The target is dimethylamine corrinoid protein 3, an archaeal protein.

Target sequence: MSEAQLFEELANAVYAGDDAKAVELSKKILEAGIEPLKAINEGLMKGMSRVGDDFSQLKIYLPEVMLAAEAMKSALAVLEPEALKRGKATVKSKVVIATITGDIHDIGKNIVAMLMRANGFEVYDLGRDVPIDELIKKAEEVKADFICASTLLSTSMPYMEDLISLLKERGIREKYLVMVGGGPVTREWAASIGADGYGDDGDEAVKVAKELLQRRGAP

The starting design is a 69-residue, three-helix minibinder: EHPLIRQMRMMLEVLRQGVEAEPTDAHKQNYEDSTASFDELKADFDNGRAVKDDLVAWTFKTAFDYVSL

Backbone model:
Amino acid sequence: MSEAQLFEELANAVYAGDDAKAVELSKKILEAGIEPLKAINEGLMKGMSRVGDDFSQLKIYLPEVMLAAEAMKSALAVLEPEALKRGKATVKSKVVIATITGDIHDIGKNIVAMLMRANGFEVYDLGRDVPIDELIKKAEEVKADFICASTLLSTSMPYMEDLISLLKERGIREKYLVMVGGGPVTREWAASIGADGYGDDGDEAVKVAKELLQRRGAP
Amino acid sequence: EHPLIRQMRMMLEVLRQGVEAEPTDAHKQNYEDSTASFDELKADFDNGRAVKDDLVAWTFKTAFDYVSL
């Protein structure tokens, strides 16, 4: 069974809320030597995206969402520890990440934080509902290279503009590589506010972060 | 009332029942926090400041947090 077929079946298992199947496929993925990060991004997140689309259209309801969440949790319990083992200590860069003030929903941010850690980034995850001032304060305290902000809610997007504006007002904008993301954030919007990078999903976010770090800190 | 708001109310009821079945500090705090964020998001949606995708995102996050307790 190909890597792509395994990821599609994993996505289908998450969508169906079949946590036993999701666990079995996650174990097969690991036994096949496939990168756990790819399975999370191209399997689990794909399945949840399909759930979100159908729930939004009222083709499925809360019970289906709850079952999908259980299946995702069960599969992550298999994949996440292996992702952390493989990513340890290969990148020496510090990241402060949080959900911006006014937004307490942070699933996407937690996945990004986990994937960055698996790739060796030293991640300071401030959690959710984090005021901009506290985010900047932590970044200064740990001498971070990156400030990452995410949101699942469109009502929180203006705070990302405020973050960048505040860094400029304090004369420290150039100290940091600012990445933004989350469901309502587009590449075009991120560029319009002056962010250094945009991540559509956790795997892309890690790739963009590595690219930005290389350009900024070329030996 | 928008059908997705009704789904969110069902999610809060699941959380409330979770507190009754297992009245830990974690379940109580989660229910309180989710109720507050629901009230805020619903107000934003009713006033045109939030969109349908925000309701979906809230529901996913809240469901995932709950099953992870």

The site combines a largely hydrophobic helical face, including target M48, F55, V65 and M66, with a more polar, loop-rich region around target H105, R128 and S154. All structures and binding effects here are a prediction model's presumably reasonable guesses, not measurements. Each step modifies the parent, the best design so far.

## Step 1: K52A/A57G

K52A/A57G is predicted to be harmless but no help, so the parent stays. In helix 3, K52 gives up a glancing contact with target S56, and glycine removes the methyl resting on target L152. Binder D54 and D65 also lose polar contacts, and the structure does not explain why this costs so little.

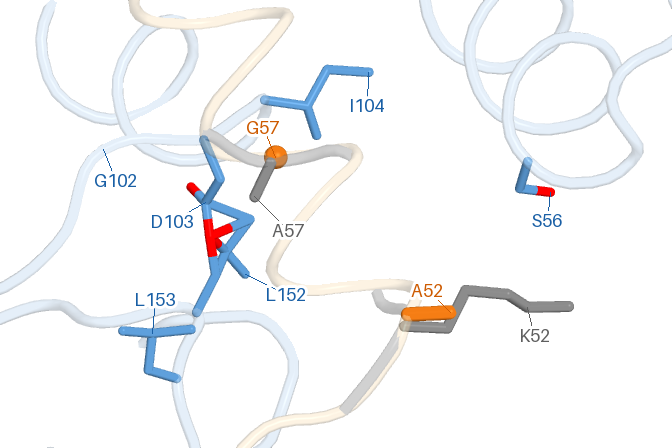
A57G and K52A near target S56, I104 and L152, with old side chains gray, new ones orange and target residues blue. These views use one predicted model apiece and draw its polar contacts as dashes; the text follows the consensus of the predictions, so the two can differ.

## Step 2: E32A/F60L

E32A/F60L comes out ahead in the prediction and becomes the parent. On helix 3, leucine keeps the phenylalanine's contacts with target M48, G52 and V65, dropping V51. Position 32 in helix 2 makes no lasting contact either way, so a better fit at 60 is the likelier cause, though neither substitution is tested alone.

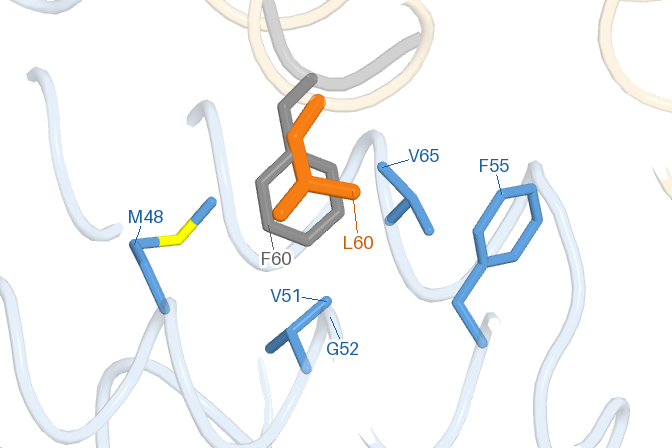
F60L among target M48, V51, G52 and V65.

## Step 3: Q7M/L60S

Q7M/L60S is predicted to impair binding severely and is dropped. In helix 1, methionine still lies against target F55 and Y61 but cannot reproduce the glutamine's hydrogen bond to the target L62 backbone. Serine at 60 only grazes target M48 and V65, probably leaving that hydrophobic patch underfilled. Either loss could be responsible.

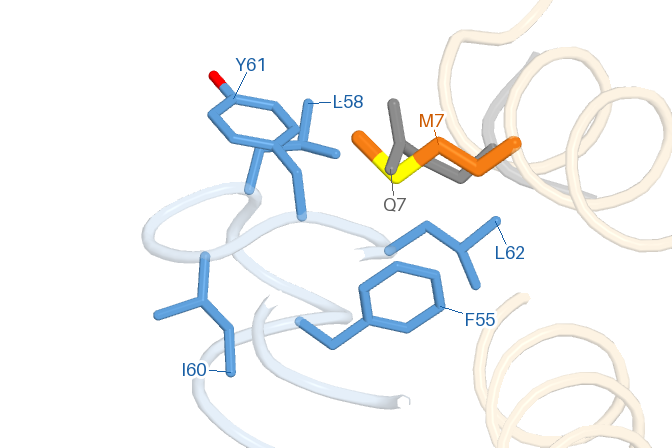
Q7M beside target F55, Y61 and L62.

## Step 4: S37L/D44Q

With S37L/D44Q the prediction is essentially unchanged, and the parent stands. Leucine at 37 trades contact with target I104 and a hydrogen bond to target H105 for nonpolar contact with target L153. Position 44 meets target T155 whether charged or neutral. These helix 2 positions appear tolerant.

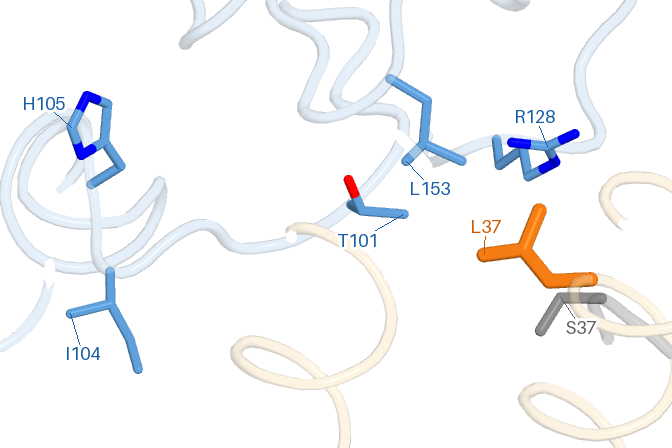
S37L near target I104, H105 and L153.

## Step 5: M11L/K61G

M11L/K61G is predicted to improve binding greatly, and both substitutions are carried forward. In helix 1, leucine touches target L62 and M66 just as methionine does. In helix 3, K61 lies along target H105, D106, I107 and L152, with its positive charge close to that of target R128.

Glycine gives up most of that contact but removes the repulsion, and binder W58 and T62 gain backbone-mediated hydrogen bonds with target H105. Losing the lysine plausibly lets the helix settle against the loop, although L11 may contribute too.

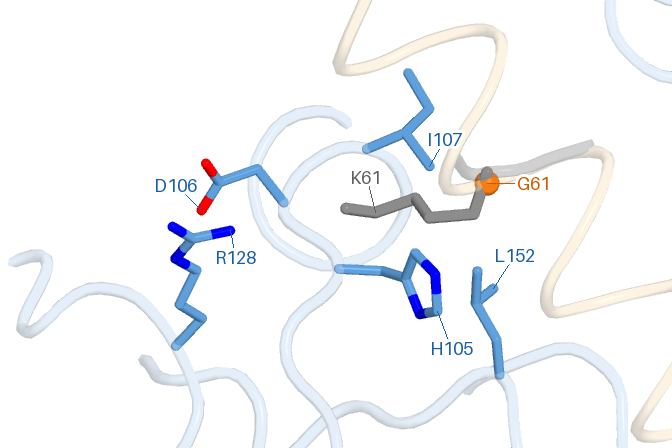
K61G beside target H105, I107, R128 and L152.

## Step 6: S34A/D53T

S34A/D53T comes out behind in the prediction and is not kept. Position 34 in helix 2 brushes target I104 before and after, and position 53 in helix 3 has no stable partner. Binder D65 loses its hydrogen bond to the target D106 backbone, but the substituted residues' own contacts do not explain the result.

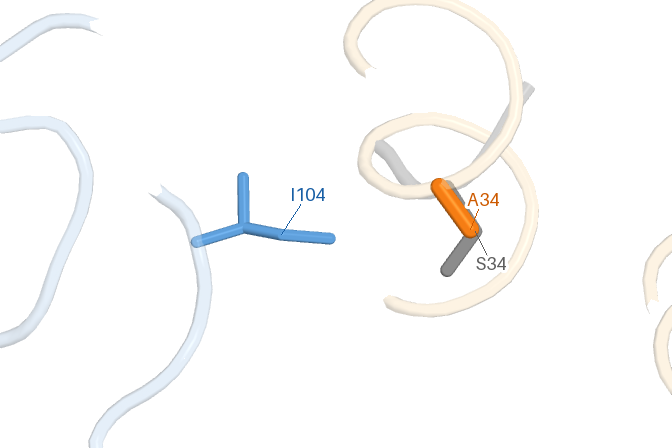
S34A next to target I104.

## Step 7: F64E/D65M

The prediction puts F64E/D65M level with the parent, which is retained. Near the end of helix 3, F64 lies against target M72, K73 and I107, whereas glutamate meets target M48. Methionine at 65 exchanges hydrogen bonds to the backbone of target D106 and I107 for contact with target I104 and H105. It also removes a negative charge near target D106, which may offset the losses.

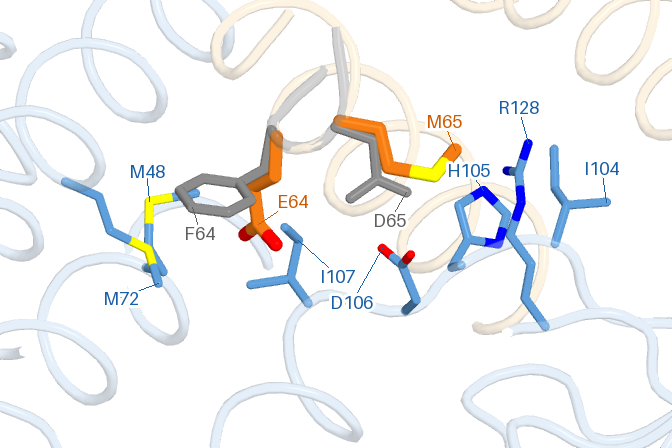
F64E and D65M amid target M48, M72, H105, D106 and I107.

## Step 8: D54N/L60V

D54N/L60V is predicted to be harmful, so it is set aside. Early in helix 3, D54 hydrogen-bonds to the side chain and backbone of target S154, while the neutral asparagine instead rests on target L152. Valine at 60 leaves target M48, G52 and V65 for I107, perhaps because it lacks leucine's reach. The two effects cannot be separated.

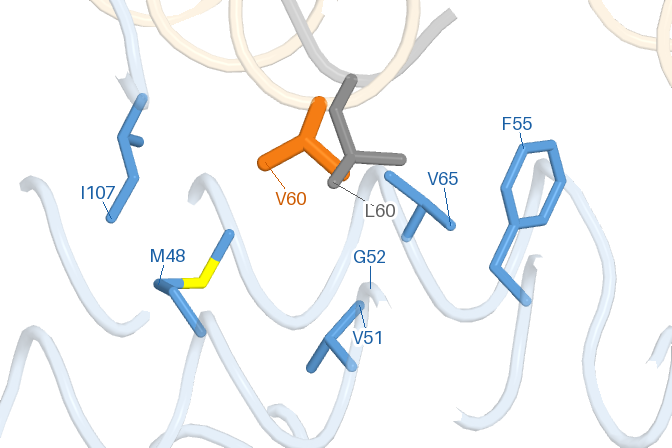
L60V with target M48, G52, V65 and I107.

## Step 9: D33N/G61N

Predicted binding weakens with D33N/G61N, and the parent stays. Neutralizing D33 in helix 2 removes its salt bridge to target R128. Asparagine at 61 makes fuller contact with target H105, I107 and L152, yet binder W58 and D65 lose hydrogen bonds to the target's H105 loop. As with lysine, a side chain here may obstruct its neighbours.

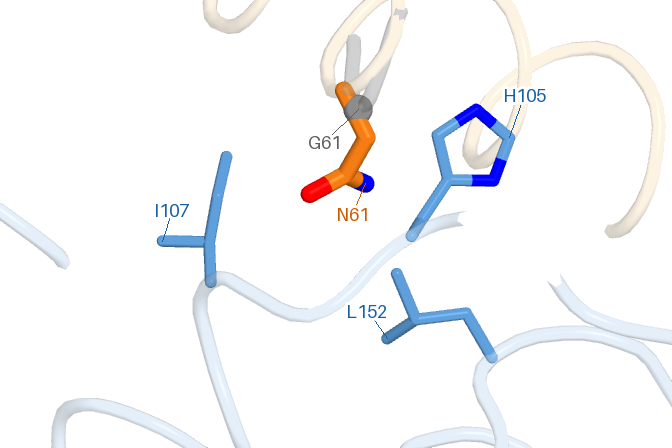
G61N against target H105, I107 and L152.

## Step 10: L4I/L41Y

L4I/L41Y falls behind the parent in the prediction and is discarded. Isoleucine at the start of helix 1 keeps target F55 but swaps target L58 for S56, a poorer partner for a hydrocarbon. In helix 2, tyrosine leans on target L153, which L41 only skims. The altered branching or the added bulk could be at fault.

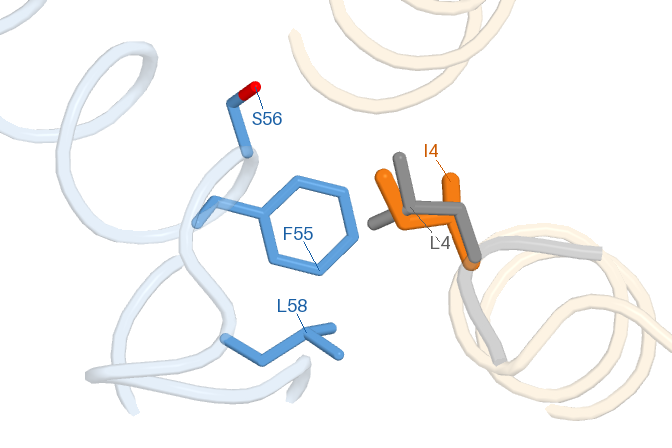
L4I near target F55, S56 and L58.

## Step 11: V51F/A63V

V51F/A63V makes no real difference to the prediction and is not adopted. Binder loop position 51 stays at the fringe of target S154. Valine at 63 in helix 3 sits more firmly on target V65 and M66, while binder V14 replaces L11 against that methionine. The packing seems redistributed rather than improved.

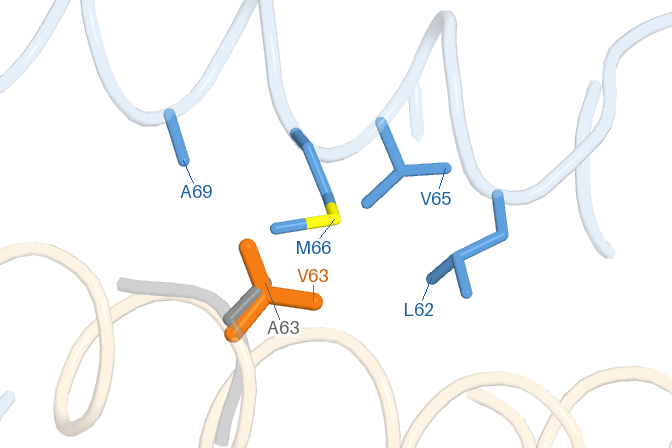
A63V facing target L62, V65, M66 and A69.

## Step 12: W58L/T59I

W58L/T59I comes out far behind in the prediction and is rejected. In the middle of helix 3, position 59 keeps target F55, but leucine at 58 loses both the packing and the backbone hydrogen bond with target H105. Binder T62 loses its backbone bond there too, and binder D33 and D44 release target R128 and T155, suggesting a broad loosening on that side.

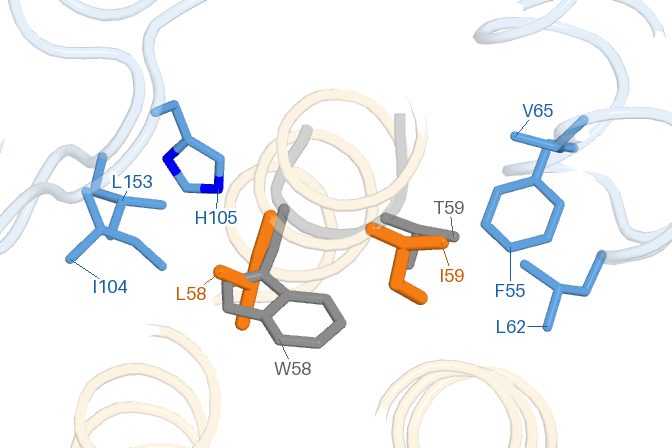
W58L and T59I near target F55, V65 and H105.

## Step 13: Q7V/W58Q

Q7V/W58Q is predicted to be very harmful, leaving the parent in place. The variant cannot be reliably positioned on the target, so its contacts are unknown. Chemically, valine cannot make Q7's hydrogen bond to target L62, and glutamine lacks the broad ring that W58 offers target H105.

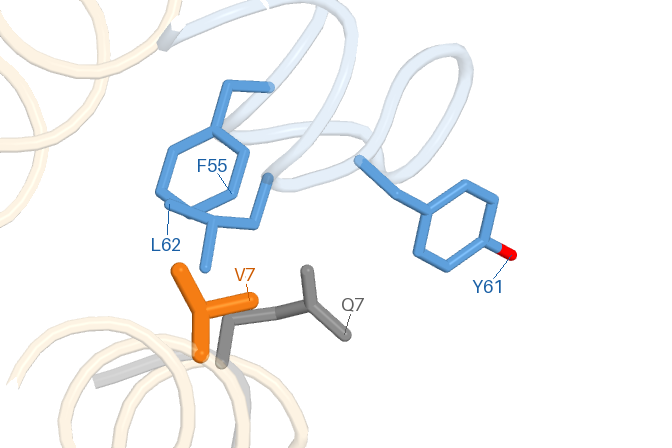
Q7V near target F55, Y61 and L62, with the variant superposed on the parent's pose.

## Step 14: W58L/T62Y

W58L/T62Y is predicted to impair binding and is not carried forward. This time leucine keeps both interactions with target H105, so they do not strictly require tryptophan. One turn along helix 3, tyrosine replaces T62's hydrogen bonds to that histidine with contact on target I104. The salt bridge from binder D33 to target R128 disappears in both W58L variants, though W58L is never tested alone.

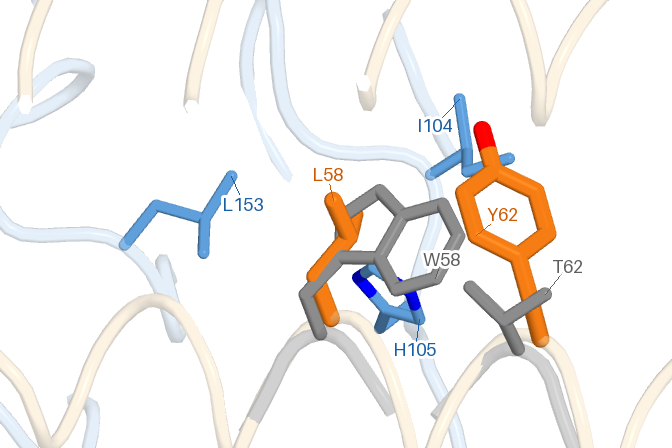
W58L and T62Y beside target I104, H105 and L153.

## Step 15: L4S/S34M

In the prediction, L4S/S34M comes out behind, and the parent is kept. The small, polar serine loses L4's hold on target F55 and L58, while methionine at 34 gains firmer contact with target I104. Together with step 10, this suggests that leucine's size and shape suit position 4.

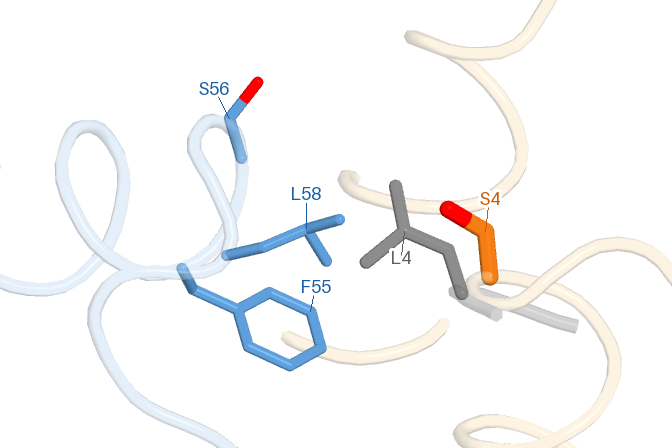
L4S near target F55, S56 and L58.

## What the target wants

The best design carries M11L/E32A/F60L/K61G and comes out far ahead of the start in the prediction.

Final sequence: EHPLIRQMRMLLEVLRQGVEAEPTDAHKQNYADSTASFDELKADFDNGRAVKDDLVAWTLGTAFDYVSL

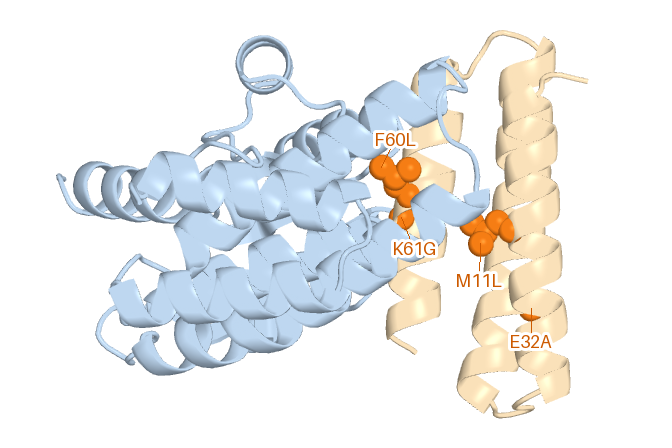
The final complex, with the target pale blue, the binder pale orange and side chains that differ from the start as orange spheres.

On the hydrophobic face, the predictions favor leucine at binder position 60 against target M48, G52 and V65, leucine at 4 against target F55 and L58, and leucine at 11 against target L62 and M66. Glutamine at 7 adds a hydrogen bond to the target backbone.

On the polar side, they favor glycine at 61, with binder W58 and T62 engaging target H105, and aspartates at 33 and 54 pairing with target R128 and S154. Binder positions 37, 44, 51, 52, 57 and 63 to 65 tolerate the substitutions tried.

Because substitutions come in pairs, each preference is an inference. With that caution, the predictions argue against shrinking 4 or 60, making 7 nonpolar, replacing W58, neutralizing 33 or 54, and adding bulk or positive charge at 61.